Target, a TPR repeat protein from Chlorobiaceae: MSGSVQFSTAILLLTLLLTAAEPAAGPLTAEEYYLSGKAKYHLKDYTGAIEDYNRAIELAPEVAKFFGSRGAAKRKLGDKRAAIADAQQAARLGDRQAQRILRFFGYDW

Starting binder, a nanobody: QLQLVESGGGLVQAGGSMRLSCAASRNTAFFTVGWHRQAPGKQRELVAKIGLTDTSYADSVKGRFTISRDNTKNTVYLQMNSLKVEDTAVYYCAAFNHETRDLYWGQGTQVTVSS

Backbone model:
Amino acid sequence: MSGSVQFSTAILLLTLLLTAAEPAAGPLTAEEYYLSGKAKYHLKDYTGAIEDYNRAIELAPEVAKFFGSRGAAKRKLGDKRAAIADAQQAARLGDRQAQRILRFFGYDW
Amino acid sequence: QLQLVESGGGLVQAGGSMRLSCAASRNTAFFTVGWHRQAPGKQRELVAKIGLTDTSYADSVKGRFTISRDNTKNTVYLQMNSLKVEDTAVYYCAAFNHETRDLYWGQGTQVTVSS
Repeated sequence: MSGSVQFSTAILLLTLLLTAAEPAAGPLTAEEYYLSGKAKYHLKDYTGAIEDYNRAIELAPEVAKFFGSRGAAKRKLGDKRAAIADAQQAARLGDRQAQRILRFFGYDW
Repeated sequence: QLQLVESGGGLVQAGGSMRLSCAASRNTAFFTVGWHRQAPGKQRELVAKIGLTDTSYADSVKGRFTISRDNTKNTVYLQMNSLKVEDTAVYYCAAFNHETRDLYWGQGTQVTVSS
């Protein structure tokens, strides 16, 4: 939300909602960085996704999904060893999908 | 959705050979496909895998086992030579889709090596 200003006109397809209502004047939370990284990943901006996931990890280093998602983005960039290392950390933090994939490939964690 | 069906297992004498087949219900040319095995009382272990450009093997089977792929038949093979009693296990085929991160397993086929 904004603020307002209007508008008026046929800026039409206005739609909305409820997005987070308050403007974020302060720093983003870990979850907000994570969601931003996922959006960049969807747009195939894997480098930008990794930067956002790095920020999420700095703020909450115990959250398994941040490592799982950073590993996926590193895999898309061809950085296989860094992707495996992130999958291993996600597995140590309890990510069961990471554990199953690592077992398939024969890696410990 | 992908189905994997293993075949070719059975009883074989030590020193013998056997070929396992893993037939996929659709094209897996760009998947990584692996053979795993689980002996009685042991954890399942990776035996061999074949990706788009590479293969790899567990140390216990190097030089004796060969993994290969025939994409025209959607089938991956495990040729097992110089079989030992310790190769006795249920052998499972598994496939990993790199794009979706989905992992699929077959039901397994028993290989029994008698001395």

The starting site centres on the target's helical residues Arg100, Ile101, Phe104 and Phe105, with Gly106 in the adjoining loop. All three binder CDR loops reach it, as do framework residues Leu46 and His36, the latter hydrogen-bonding to the backbone of target Phe104.

Every structure and outcome here is computed, and none is measured. Numbering is sequential along each chain and follows no antibody scheme. Each candidate mutates the incumbent, the best binder so far, and is compared with it; mutations carry forward only when the candidate ranks higher.

## Candidate 1

Problem: Binder Ala94 rests against target Phe104, which Ala95 grazes. What follows from methionine in place of Ala94 and glutamine in place of Ala95?

Solution: The candidate ranks lower. The binder docks differently, and neither new residue holds a steady contact. Larger side chains may not fit at the base of CDR3.

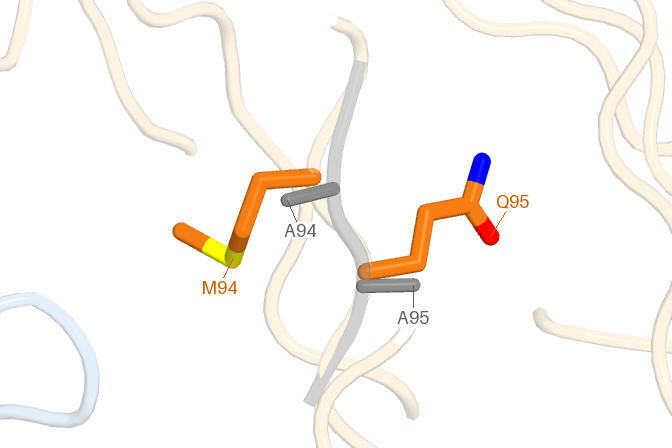
Met94 and Gln95 (orange) replace alanines (gray), with the old binder laid onto the new pose and no target residue (blue elsewhere) near enough to draw. Here and below, any dashes link polar atoms that lie close in one sampled model; the discussion ignores those that don't recur across predictions.

## Candidate 2

Problem: Binder Thr32 in CDR1 contacts target Phe104 and Phe105, and Ala94 shares the first. How do methionine in place of Thr32 and tryptophan in place of Ala94 fare?

Solution: They are expected to hurt. In a changed pose, both meet target Pro61, and the tryptophan also meets Glu62. Their bulk may displace the binder from the phenylalanines.

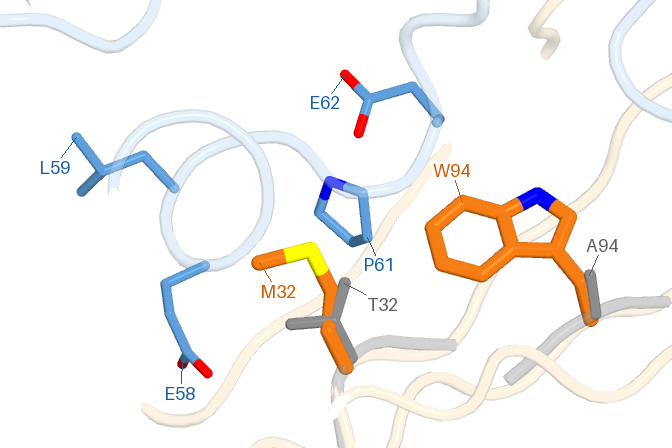
Met32 and Trp94 appear near target Pro61 and Glu62, with the old binder laid onto the new pose.

## Candidate 3

Problem: In CDR3, Arg101 skims target Gly68, Ala72, Gln97 and Ile101, while Leu103 lies against target Arg100 and Phe104. What about leucine in place of Arg101 and valine in place of Leu103?

Solution: This pair ranks higher and carries forward. Leu101 brushes target Gln97 and Ile101. Val103 keeps both contacts and adds target Ile101, although binder Thr32 loses target Phe105. Compact valine may sit better against the helix, and shedding a positive charge may suit this basic surface.

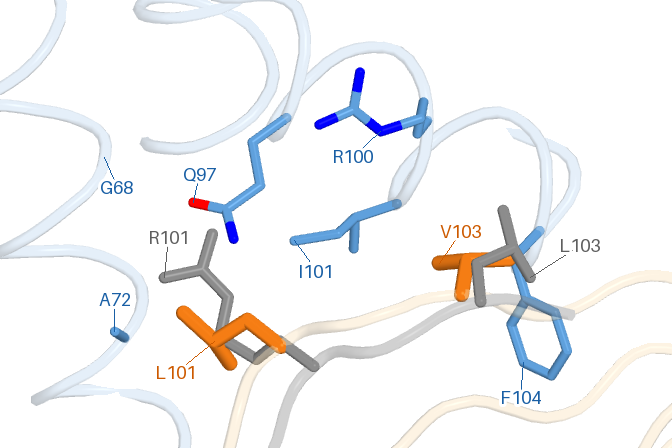
Leu101 and Val103 are shown with target Gln97, Arg100, Ile101 and Phe104.

## Candidate 4

Problem: Binder Phe96 contacts target Ile101, Phe104 and Phe105; Val103 contacts target Arg100, Ile101 and Phe104; Asp54 in CDR2 has no steady partner. What comes of glutamine in place of Asp54, methionine in place of Phe96 and leucine in place of Val103?

Solution: The design ranks far lower, with no reliable pose. Losing an aromatic ring amid the hydrophobic patch is a plausible cause, though not an isolated one.

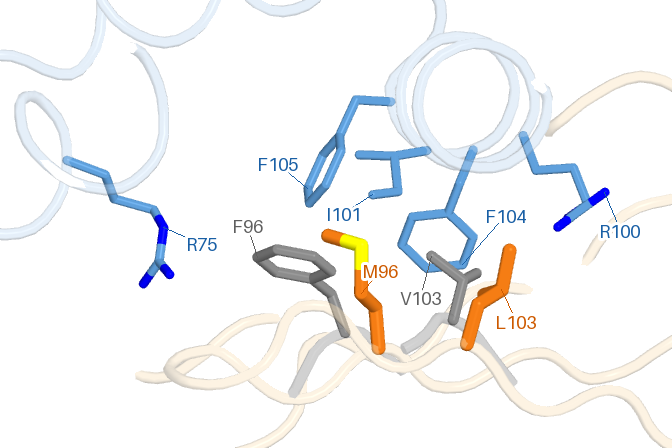
Met96 and Leu103 are shown with target Ile101, Phe104 and Phe105.

## Candidate 5

Problem: Lys49 in CDR2 leans on target Phe105, and binder Leu101 brushes target Gln97 and Ile101. Do valine in place of Lys49 and valine in place of Leu101 help or hurt?

Solution: They are expected to hurt greatly, and the binder cannot be placed with confidence. Valine may be too short to cover the ring as lysine's long hydrocarbon stem can.

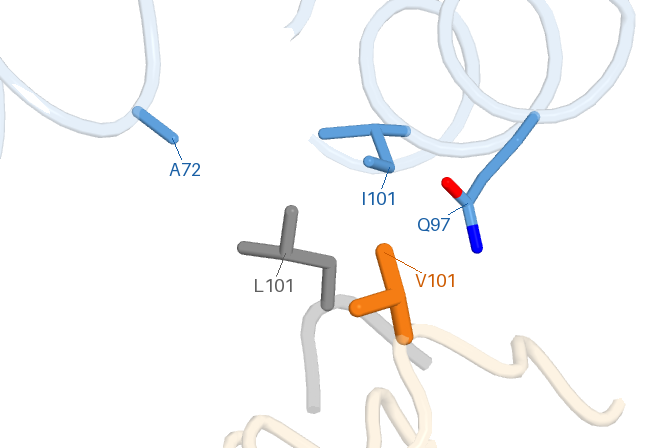
Val101 appears with target Ala72, Gln97 and Ile101.

## Candidate 6

Problem: Thr28 in CDR1 lacks a steady contact, and binder Leu101 lightly touches target Gln97 and Ile101. What happens with isoleucine in place of Thr28 and glutamine in place of Leu101?

Solution: The ranking is about level, so the incumbent stays. Ile28 finds no partner. Gln101 hydrogen-bonds to target Arg75 and rests on Ile101, but the new bond may only repay the cost of stripping water from polar groups.

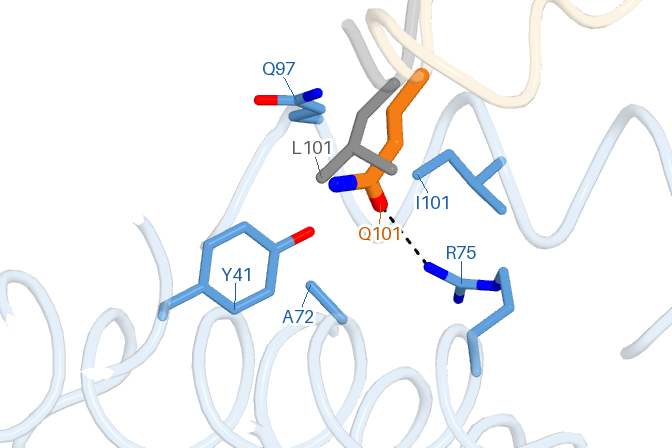
Gln101 appears with target Arg75, Gln97 and Ile101.

## Candidate 7

Problem: Binder Ala94 abuts target Phe104, Ala95 grazes it, and Glu99 has no steady contact. Where do arginine in place of Ala94, valine in place of Ala95 and arginine in place of Glu99 leave the design?

Solution: It ranks far lower, without a dependable pose. Crowding at position 94 could be responsible, as could added positive charge near the target's arginines.

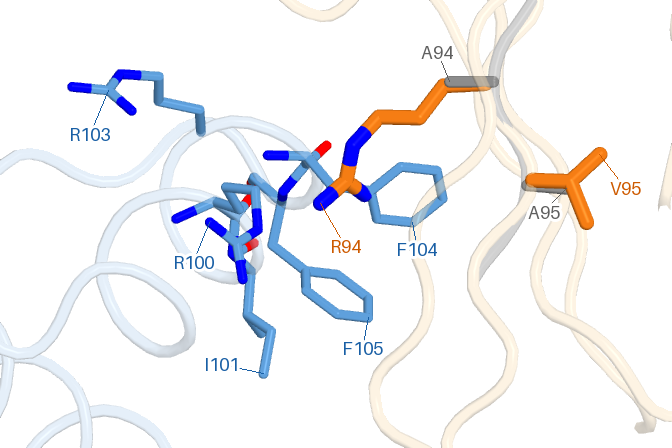
Arg94 and Val95, laid onto the earlier design's pose, appear with target Arg100, Arg103 and Phe104.

## Candidate 8

Problem: Binder Thr32 and Ala94 both contact target Phe104, and His98 skims target Arg75. What is the effect of tyrosine in place of Thr32, leucine in place of Ala94 and tryptophan in place of His98?

Solution: Together they are expected to hurt badly, and no trustworthy pose emerges. All three add bulk, perhaps more than the interface can hold.

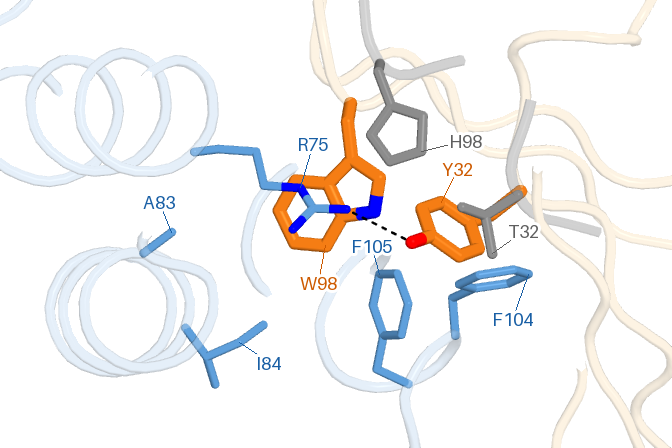
Tyr32 and Trp98 are shown with target Arg75, Phe104 and Phe105.

## Candidate 9

Problem: Binder Phe31 has no steady partner, Leu101 brushes target Gln97 and Ile101, and Val103 meets target Arg100, Ile101 and Phe104. How do leucine in place of Phe31, lysine in place of Leu101 and leucine in place of Val103 rank?

Solution: They rank lower. Leu31 stays unengaged, Lys101 lies against target Gln97, and Leu103 keeps valine's partners. The contacts do not explain the drop; lysine's charge or leucine's shape at 103 might.

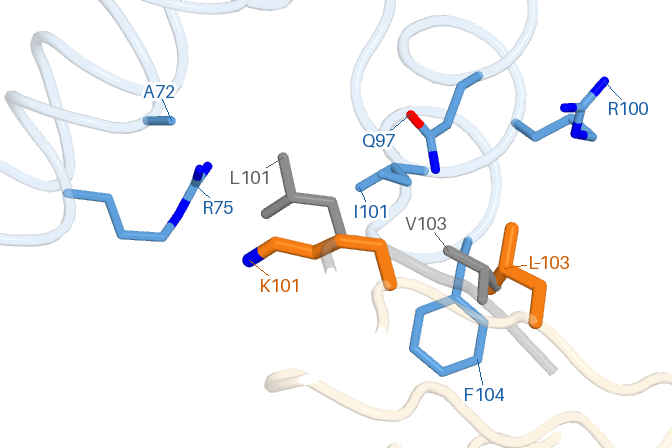
Lys101 and Leu103 appear with target Gln97, Arg100, Ile101 and Phe104.

## Candidate 10

Problem: Binder Val33 grazes target Phe104, His98 skims target Arg75, and Gly51 in CDR2 has no steady contact. What follows from leucine in place of Val33, glutamate in place of Gly51 and aspartate in place of His98?

Solution: The trio is expected to help and enters the incumbent. Glu51 forms a salt bridge with target Lys80, and Asp98 forms one with target Arg75, while Leu33 remains peripheral. Complementary charge is the likely reason, though no mutation is tested alone.

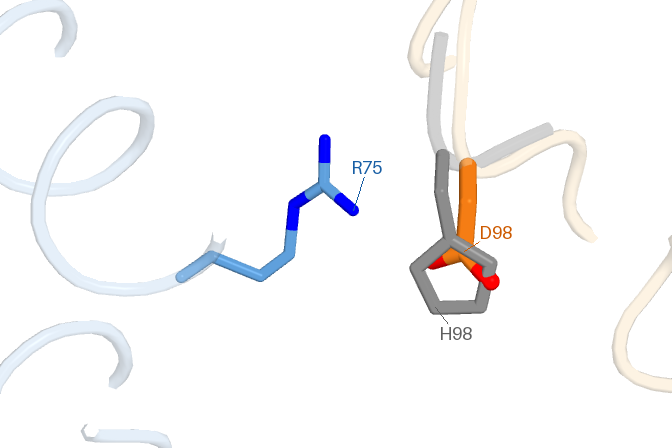
Asp98 is shown with target Arg75.

## Candidate 11

Problem: Binder Leu101 still brushes target Gln97 and Ile101, and Val103 meets target Arg100, Ile101 and Phe104. What about methionine in place of Leu101 and leucine in place of Val103?

Solution: This ranks far lower. Met101 reaches target Ala72 and Ile101 and makes a backbone hydrogen bond to Gln97, while Leu103 retains valine's partners. Binder Thr32 and Leu46 gain target Phe105 and Gly106, respectively. These added contacts leave the fall unexplained.

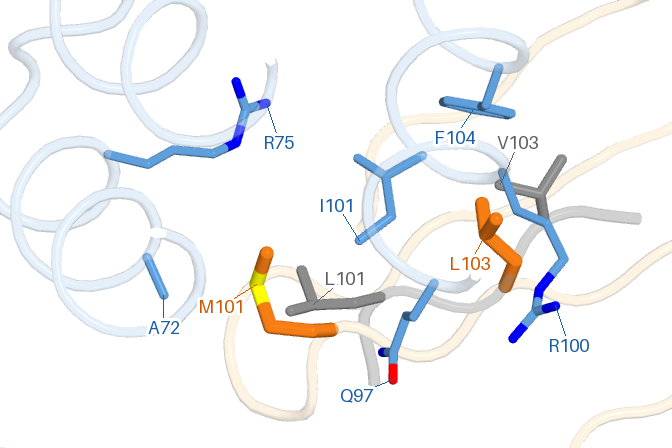
Met101 and Leu103 appear with target Ala72, Gln97, Ile101 and Phe104.

## Candidate 12

Problem: Binder Thr32 rests on target Phe104, and Leu101 skims target Gln97 and Ile101. How do valine in place of Thr32 and methionine in place of Leu101 fare?

Solution: The candidate ranks higher and becomes the incumbent. Val32 contacts both target Phe104 and Phe105. Met101 meets target Ala72 and makes a backbone hydrogen bond to Gln97. Trading threonine's hydroxyl for a methyl may suit the rings without adding much bulk. Since Met101 is tolerated here, Leu103 is the likelier liability in candidate 11.

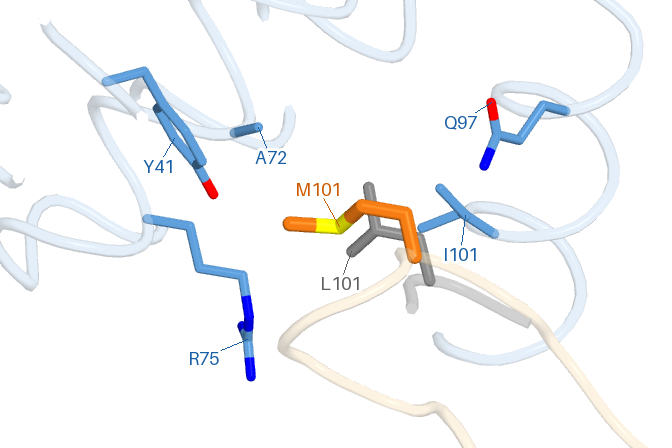
Met101 is shown with target Tyr41, Ala72 and Gln97.

## Candidate 13

Problem: Binder Glu99 now grazes target Lys76, and Val103 contacts target Arg100, Ile101 and Phe104. Do arginine in place of Glu99 and leucine in place of Val103 help or hurt?

Solution: They are expected to hurt severely. Arg99 brings positive charge near target Lys76, Leu103 loses target Ile101, and binder Phe96 loses target Arg75. Repulsion and poorer packing may both contribute.

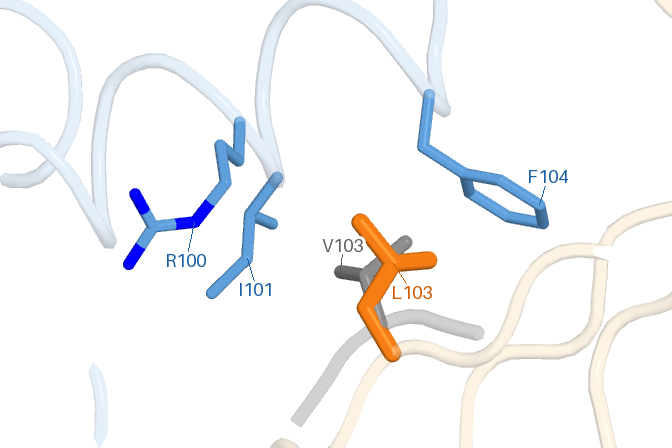
Leu103 appears with target Arg100, Ile101 and Phe104.

## Candidate 14

Problem: Binder Val32 touches target Phe104 and Phe105, Glu51 now pairs with target Arg75 and Lys80, and Val103 meets target Arg100, Ile101 and Phe104. What comes of threonine in place of Val32, tyrosine in place of Glu51 and leucine in place of Val103?

Solution: The result ranks far lower. Thr32 keeps both rings, but Tyr51 only brushes target Lys80, and Leu103 loses target Ile101. Neutral tyrosine cannot replace the salt bridges, which probably explains part of the drop.

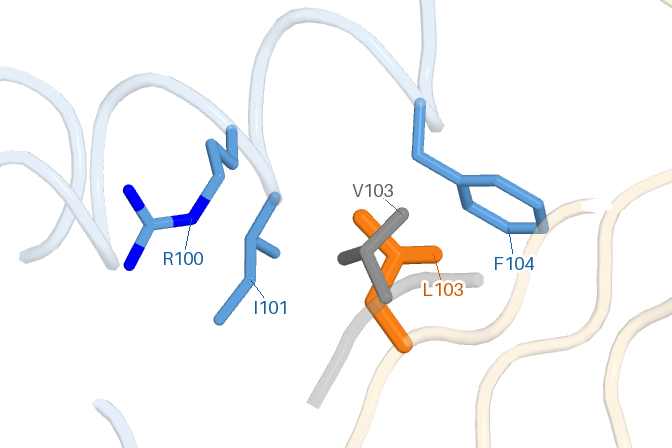
Leu103 is drawn beside target Arg100, Ile101 and Phe104.

## Candidate 15

Problem: Binder Glu51 bridges target Arg75 and Lys80, while Phe96 nestles among target Arg75, Ile101, Phe104 and Phe105. What happens with isoleucine in place of Glu51 and asparagine in place of Phe96?

Solution: The pair is expected to hurt greatly, leaving the pose uncertain. Removing a charge partner and a broad hydrophobic surface together is the probable cause.

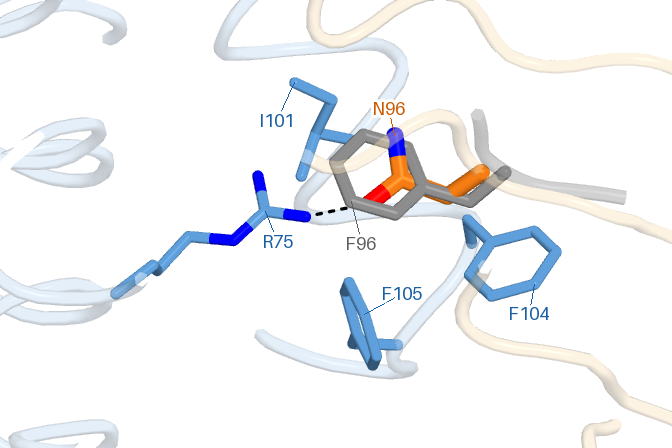
Asn96 appears with target Arg75, Ile101, Phe104 and Phe105.

## Candidate 16

Problem: Binder Gly34 and Ala95 graze target Phe104, and Asp98 lies against target Arg75 in a salt bridge. How do leucine in place of Gly34, tyrosine in place of Ala95 and tryptophan in place of Asp98 rank?

Solution: They rank far lower, with no reliable placement. Crowding near target Phe104 and loss of the acid are both plausible reasons.

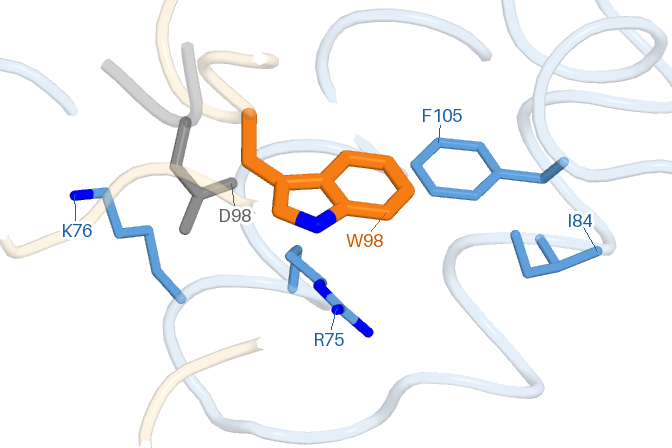
Trp98 is shown with target Arg75, Lys76, Ile84 and Phe105.

## What the target wants

Candidate 12 is the overall best and ranks far higher than the start, carrying Val32, Leu33, Glu51, Asp98, Met101 and Val103.

Its sequence: QLQLVESGGGLVQAGGSMRLSCAASRNTAFFVLGWHRQAPGKQRELVAKIELTDTSYADSVKGRFTISRDNTKNTVYLQMNSLKVEDTAVYYCAAFNDETMDVYWGQGTQVTVSS

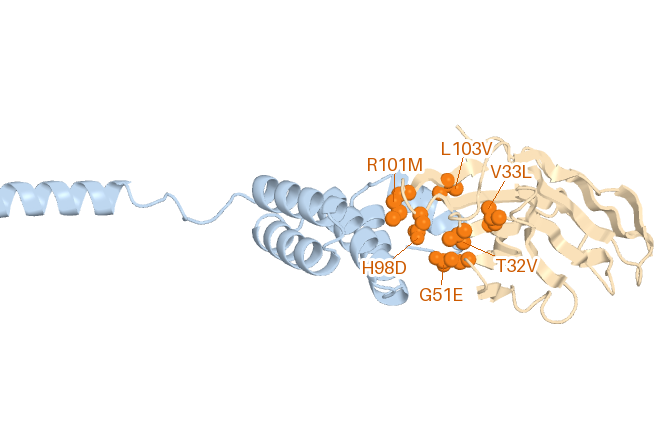
The final complex shows the target in pale blue and the binder in pale orange, with mutated side chains as orange spheres.

The predictions favor a close, largely hydrophobic fit around target Ile101, Phe104 and Phe105. The binder supplies aromatic Phe96, compact Val32 and Val103, and small Ala94, supported by Leu46, Lys49 and the hydrogen bond from His36. Beside this patch, they favor acids at binder positions 51 and 98, facing target Arg75 and Lys80. Binder position 101 accepts uncharged leucine, glutamine or methionine.

They disfavor bulk at binder positions 32, 94 and 95, replacement of Phe96 or Lys49, loss of the acids, and positive charge near target Lys76. Every candidate that restores Leu103 also ranks lower, even when contacts are gained. Because the mutations always come in groups, each of these preferences is an inference.